A tryptophan on a helix, with a tyrosine, a lysine and an isoleucine close by, marked the site this nanobody faced on the bacterial small ribosomal subunit protein bS16. All structures and binding outcomes described here were computational predictions, and none was measured.

Target sequence: MSLKIRLSRGGKKSQPCYRIVVANSTSPRDGKFIENIGYYHPTLPDTGKRLSLDSERFLYWFKIGARPTDRVARLAHKTSELKAVVSEFFNPQKNKKSKESN

Starting nanobody, numbered sequentially rather than by an antibody scheme: QVQLQESGGGLVQAGDSLRLSCAASGRILSSDIMGWFRQAPGKEREFVAASGSYTAYDDSVKGRFTISRNNAKNTVYLQMNSLKPEDTAVYYCVAVVDLDTSSNPYGDFKNYWGQGTQVTVSS

Folding the sequences together gives this model.
Amino acid sequence: MSLKIRLSRGGKKSQPCYRIVVANSTSPRDGKFIENIGYYHPTLPDTGKRLSLDSERFLYWFKIGARPTDRVARLAHKTSELKAVVSEFFNPQKNKKSKESN
Amino acid sequence: QVQLQESGGGLVQAGDSLRLSCAASGRILSSDIMGWFRQAPGKEREFVAASGSYTAYDDSVKGRFTISRNNAKNTVYLQMNSLKPEDTAVYYCVAVVDLDTSSNPYGDFKNYWGQGTQVTVSS
Repeated sequence: MSLKIRLSRGGKKSQPCYRIVVANSTSPRDGKFIENIGYYHPTLPDTGKRLSLDSERFLYWFKIGARPTDRVARLAHKTSELKAVVSEFFNPQKNKKSKESN
Repeated sequence: QVQLQESGGGLVQAGDSLRLSCAASGRILSSDIMGWFRQAPGKEREFVAASGSYTAYDDSVKGRFTISRNNAKNTVYLQMNSLKPEDTAVYYCVAVVDLDTSSNPYGDFKNYWGQGTQVTVSS
């Protein structure tokens, strides 16, 4: 399955920031994507503005078969809504295929 | 149980149109996700389009492909215009069905897949 939830570099060159996007893995990391579902600003203070992640959109794509990269899984794990959903990504035996069949 | 049956694939020339259909048997709610993936030989299966509470497309097909749905017939369609050789693939229908009526964000769901329909676009 090539559907991923990953970071895409956005914003201006002097202030690095990331979009959290759903994309096929065949697309360039910083190019085309299907949907923007959040942002991550690693240089901002931890005052609630550093990470924004739409949990409803994340779950929608996760149900279809999208899987987060390690970086995105760590970010989603920080949210109360997605913590349990992504907790299995910290185990080596991720069960990606059980969601695609009868 | 849900079973999915695709139809409408075929061999066409670049620039042509095709309309794929996927009829579902069993219980599918209008809020359940139905969509399309495709897989070219030697490549991973990739997302094409989905319908449900939201409509989404991969950028490579935006403006050329349109997903639509007839809930009374339990059928999802993919209208494919301006076809390119790069669109050559087996197209799979998917349905994501909620098995649990609970509002739990980790509720049970199951993905059902069709057997696929071949689309071949010659240059």

In the starting model, the binder's Ile33, Phe47, Tyr54 and Ala56 covered the target's Tyr60 and Trp61. CDR3 lay against Lys63 and Ile64 at the end of that helix, while framework residues met the target's N-terminus. Each variant was compared with the parent sequence, meaning the best design up to that point.

The K110E variant, in CDR3, was expected to be a much weaker binder. The binder's Lys110 had no steady contact with the target, yet reversing its charge left the complex without a reliable model. Contacts did not explain this, though an effect on the loop's shape or charge was possible.

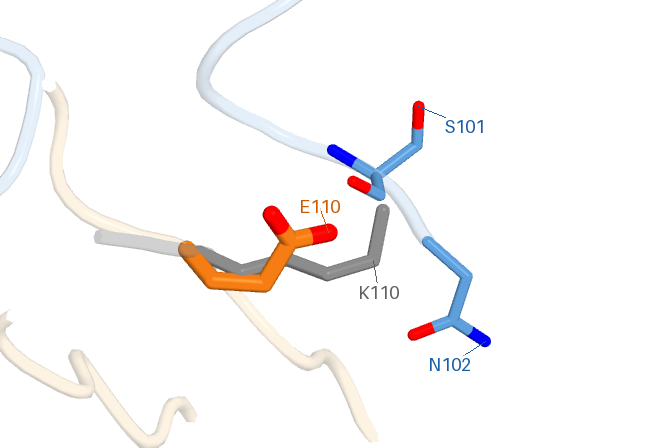
K110E overlaid on the parent's pose near target Ser101 and Asn102, with the old side chain gray, the new one orange and target residues blue. Here and below, any dashes link polar atoms that lie close in one sampled model; the text counts only contacts that most of the models share.

With N111E, the next position in CDR3, the nanobody was also expected to bind far more weakly. Asn111 had hydrogen-bonded to the backbone of target Lys63, and the glutamate version could not be placed with confidence. The C-terminal end of a helix exposes carbonyl oxygens, so replacing a hydrogen-bond donor with a negative charge was probably a poor match.

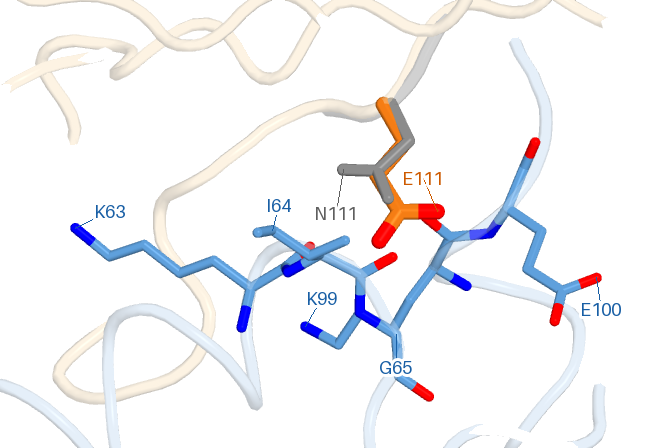
N111E overlaid on the parent's pose beside target Lys63, Ile64 and Gly65.

I33K, in CDR1, gave what was expected to be a much weaker binder. Ile33 had rested against target Tyr60 and Ile64, whereas lysine yielded no dependable binding geometry. Burying a charge against those largely nonpolar side chains was the likely cost.

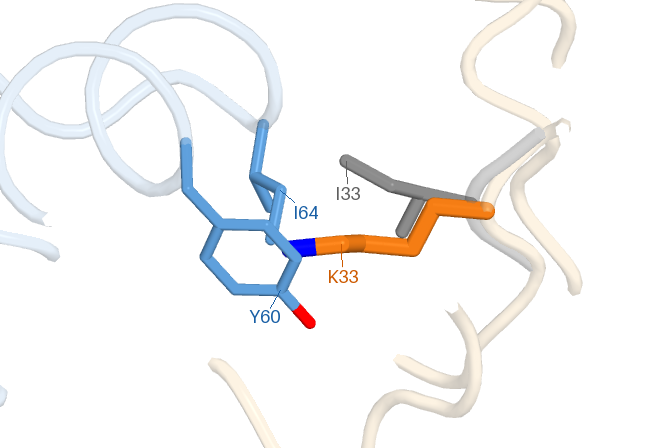
I33K overlaid on the parent's pose, with target Tyr60 and Ile64.

A56K, in CDR2, was expected to make a stronger binder. Alanine had touched only target Trp61, while lysine kept that contact and reached Glu35 too. Elsewhere, the binder's Phe109 picked up target Phe62. Lysine plausibly suited this spot because its hydrocarbon stem could lie along the tryptophan with its charge near an acid, although no salt bridge was seen. A56K entered the parent sequence.

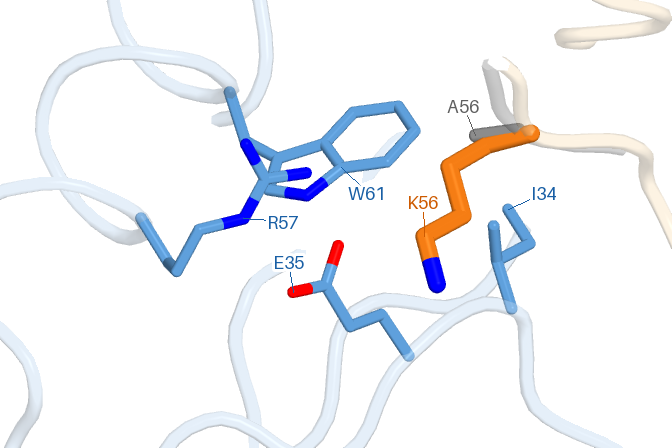
A56K with target Ile34, Glu35, Arg57 and Trp61.

A much weaker binder was expected from V96F in CDR3. Valine had nestled against target Lys63 and Ile64, and with phenylalanine the predicted arrangement became uncertain. Both are hydrophobic, which suggested that the ring was too bulky for the space.

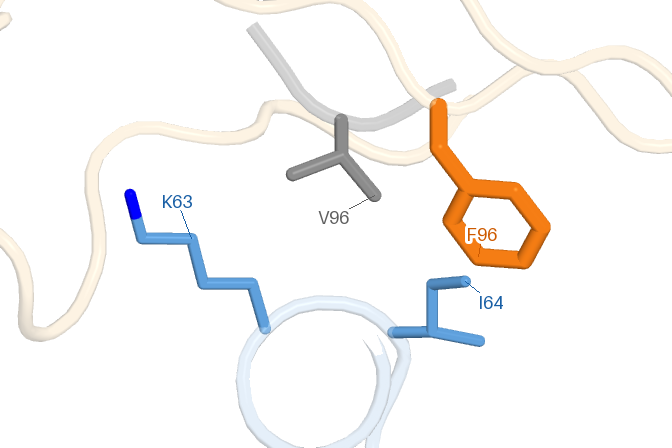
V96F next to target Lys63 and Ile64.

The K110Q variant was expected to be a far weaker binder. Again the lysine had no persistent target contact to lose, and again no trustworthy pose emerged. Since neutral glutamine fared badly too, an added negative charge could not be the whole explanation for K110E. Something about lysine itself, perhaps its positive charge, seemed to matter.

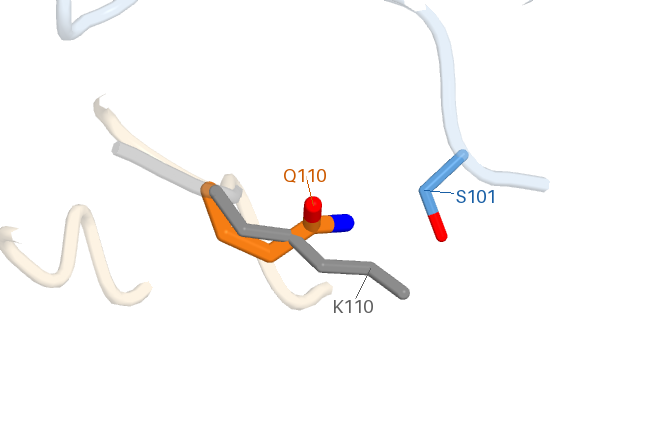
K110Q overlaid on the parent's pose near target Ser101.

S51I, in CDR2, was expected to yield a weaker binder. Ser51 had only grazed target Tyr60, and isoleucine made no lasting contact. The larger hydrophobic side chain thus found nothing on the target to cover, and its branched shape may have disturbed the loop.

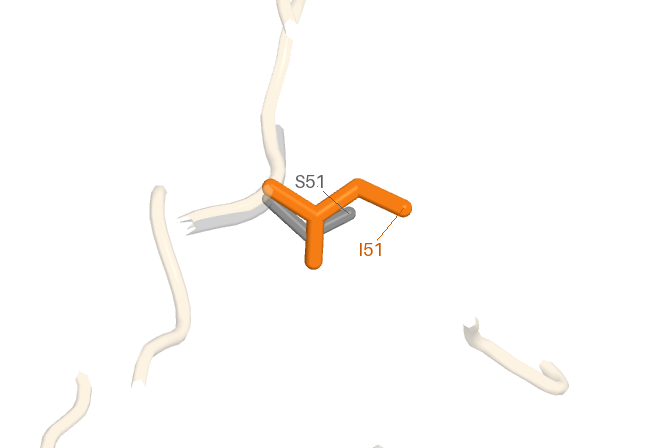
S51I, with no target residue near enough to be drawn.

F109Y and N111R, made together in CDR3, were expected to give a much stronger binder. Phe109 had contacted target Phe62 and Lys63, and tyrosine retained only Lys63. Asn111 had by then been hydrogen-bonding to the backbone of Lys63 and Ile64; arginine kept those bonds, added the backbone of Phe62 and leaned against Ile64. Nearby, the backbone of binder Pro105 bonded to target Lys63, binder Tyr106 bonded to Ser55, and binder Lys110 touched Ser101.

Arginine's positive charge and several donors are well suited to capping a helix end, but neither change was tested alone, so the credit belonged to the pair. Both were carried forward.

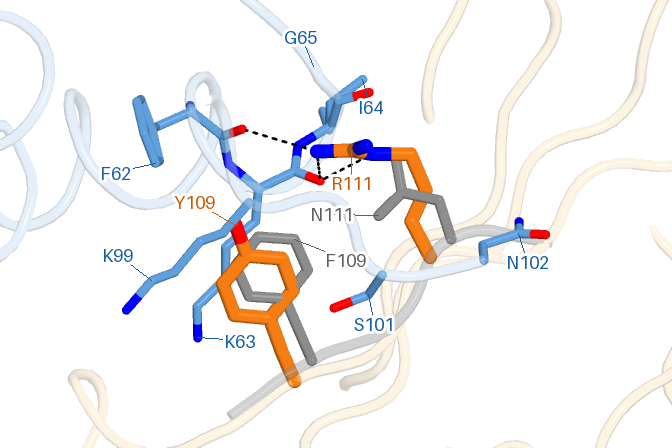
F109Y and N111R with target Phe62, Lys63, Ile64, Gly65 and Ser101.

With S51P, the nanobody was expected to be a stronger binder. Proline, like serine, merely brushed target Tyr60. The new contacts appeared elsewhere, between binder Lys56 and target Ile34 and between binder Val94 and target Ile64. Proline may have settled CDR2 into a useful shape, in a way isoleucine had not. It joined the parent sequence.

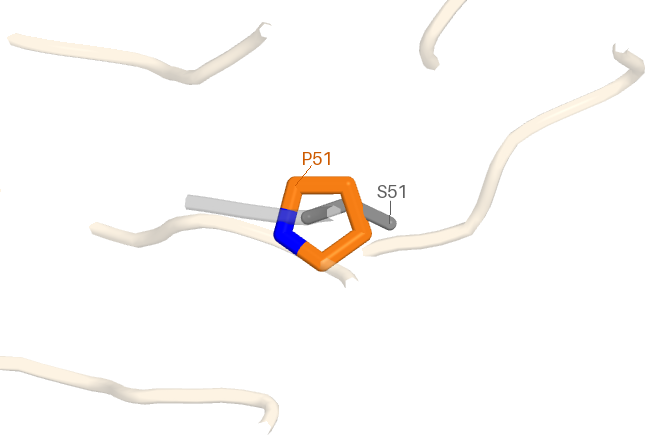
S51P, with no target residue within drawing range.

Combining P105M and R111D in CDR3 produced what was expected to be a far weaker binder. Pro105 had bonded through its backbone to target Lys63, and Arg111 had engaged the backbone of Lys63 and Ile64. The variant had no well-supported pose. An acid facing the helix end echoed N111E, but removing proline could also have loosened the loop, and the effects could not be separated.

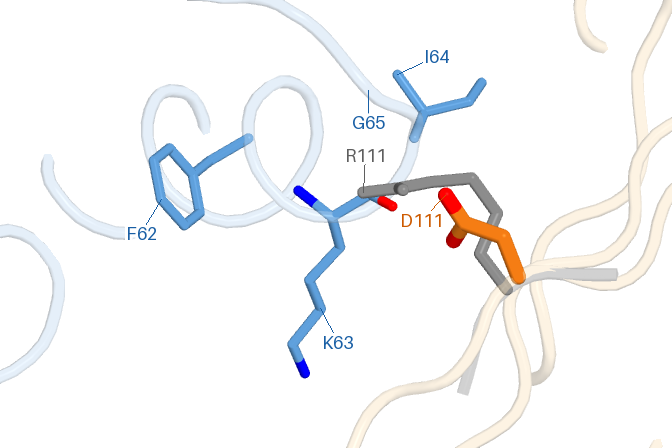
R111D overlaid on the parent's pose beside target Phe62, Lys63, Ile64 and Gly65.

D58N, in CDR2, was expected to be a weaker binder. Asp58 had hydrogen-bonded to target Asn24, whereas asparagine made only glancing contact with Asn24 and Ile34. The two side chains are almost the same size, so the carboxylate was probably the better acceptor for the target's amide.

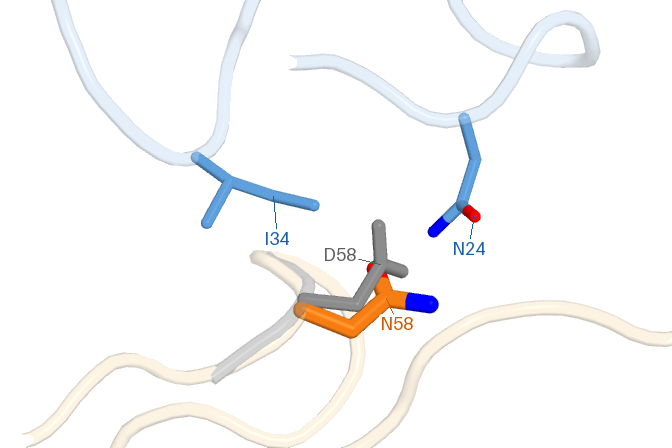
D58N with target Asn24 and Ile34.

The variant carrying D58I and Y109E was expected to bind much more weakly. Ile58 traded the hydrogen bond to target Asn24 for nonpolar contact with Ile34, and Glu109 lost the tyrosine's hold on Lys63 despite the opposite charges. Target Lys63 also lost its salt bridge to binder Asp98 and its bond to the Pro105 backbone, and binder Glu44 lost its bond to Met1. New contacts from binder Glu46 to Asn24 and Arg111 to Gly65 evidently did not compensate. Either change, or both, could have been responsible.

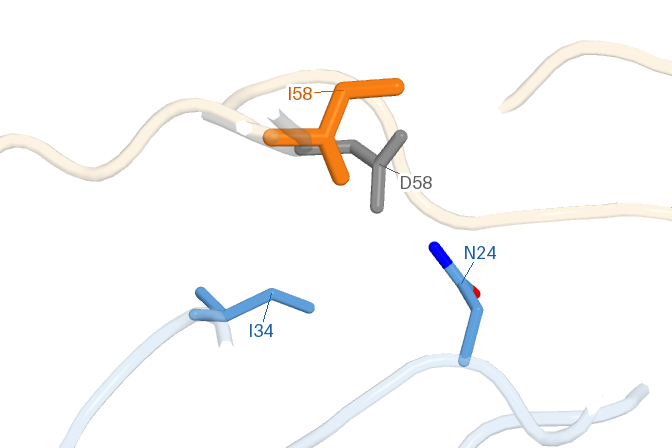
D58I with target Asn24 and Ile34.

Y54D, in CDR2, was expected to be neither a stronger nor a weaker binder. Tyr54 had lain against target Arg57, and aspartate formed no steady contact, even with that positive charge nearby. The tyrosine's contact apparently contributed little, and the parent sequence stayed as it was.

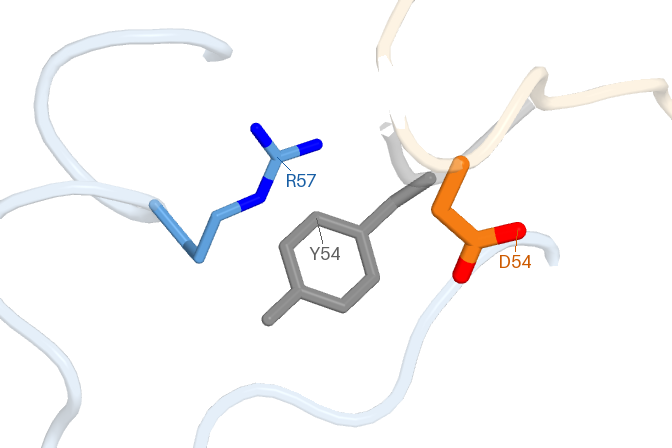
Y54D with target Arg57.

For A50Q, also in CDR2, the expectation was a much weaker binder. Alanine had only skimmed target Tyr60 and Ile64, while glutamine hydrogen-bonded to Tyr60 and pressed against both it and Trp61. Binder Arg45 and Tyr106 also gained bonds to target Ser2 and Glu81. These added contacts did not account for the result; crowding a large polar group into a snug hydrophobic spot was one possibility.

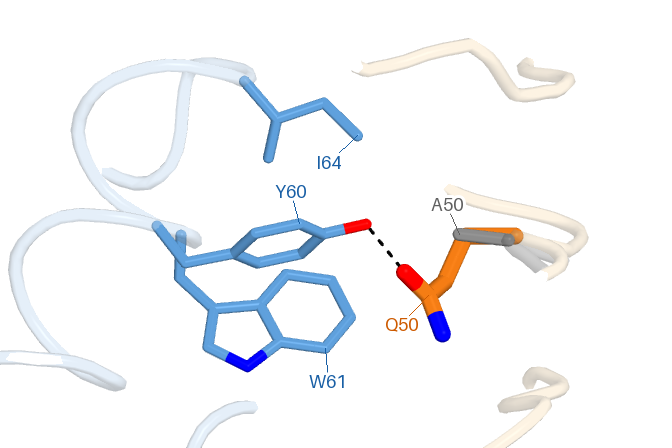
A50Q with target Tyr60, Trp61 and Ile64.

R111H was expected to make a far weaker binder. Histidine nevertheless preserved arginine's bonds to the backbone of target Lys63 and Ile64, and its contact with Ile64. Farther away, binder Glu44 let go of Met1 and binder Asp59 lost its salt bridge to Lys32, while Arg45 and Glu46 gained contacts with target Ser2 and Asn24. Hydrogen bonding alone therefore seemed insufficient here, and arginine's charge or reach may have mattered.

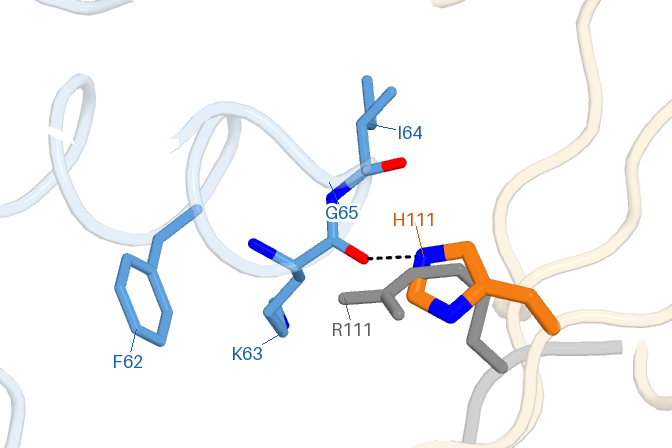
R111H with target Phe62, Lys63, Ile64 and Gly65.

Together, Y109H and R111Y were expected to give a much weaker binder. His109 kept only faint contact with target Lys63. Tyr111 bonded to the Lys63 backbone and touched Ile64 and Glu100, but lacked arginine's bond to the Ile64 backbone. Binder Val94 lost Ile64, Glu44 moved from target Met1 to Ser25, and Ile33 and Arg45 gained contacts with Lys63 and Ser2. A poorer fit around the helix end was plausible, though neither change could be singled out.

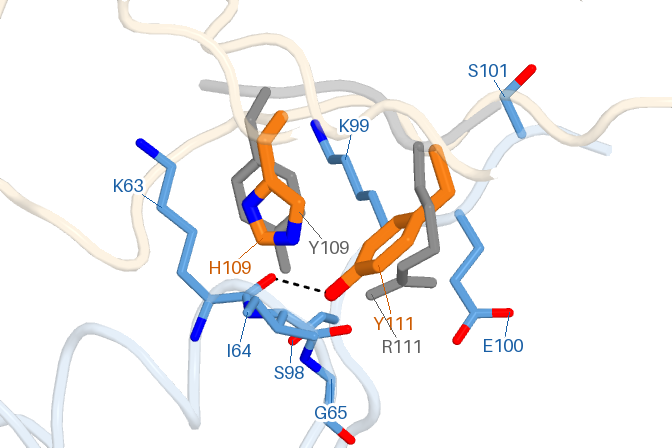
Y109H and R111Y near target Lys63, Ile64 and Glu100, with the parent overlaid on the variant's pose.

The best design overall carried S51P, A56K, F109Y and N111R. It had a confidently modelled interface and was expected to be a much stronger binder than the starting nanobody.

Final sequence: QVQLQESGGGLVQAGDSLRLSCAASGRILSSDIMGWFRQAPGKEREFVAAPGSYTKYDDSVKGRFTISRNNAKNTVYLQMNSLKPEDTAVYYCVAVVDLDTSSNPYGDYKRYWGQGTQVTVSS

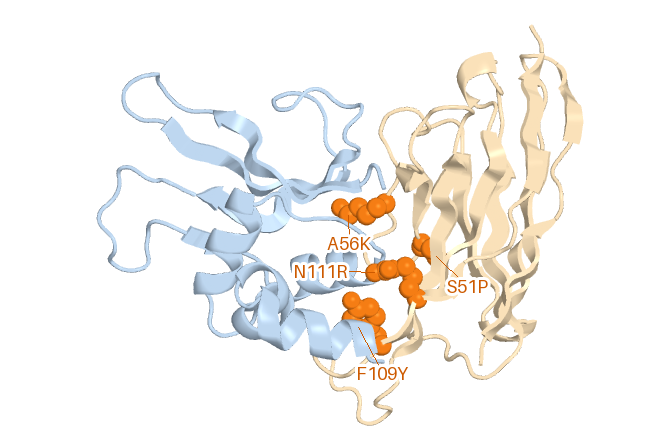
The final complex, with the target pale blue, the binder pale orange and the side chains that differ from the start as orange spheres.

The predictions favored a binder that wrapped the helix end at target Lys63 and Ile64. That meant arginine at binder position 111 to meet the backbone, tyrosine at 109 along Lys63, and compact valine at 96, supported by Asp98 and Pro105. Over target Tyr60 and Trp61, they favored hydrophobic Ile33, small Ala50, and Lys56 reaching toward Glu35. Asp58 was preferred opposite target Asn24, as were proline at 51 and lysine at 110, despite their scant direct contact. Framework Phe37, Phe47 and Trp113 supplied further nonpolar contact but were never varied, and position 54 tolerated losing its ring.

The changes to avoid, by these predictions, were acids or histidine at 111, a buried charge at 33, extra bulk at 50 or 96, isoleucine at 51, and loss of Asp58 or Lys110.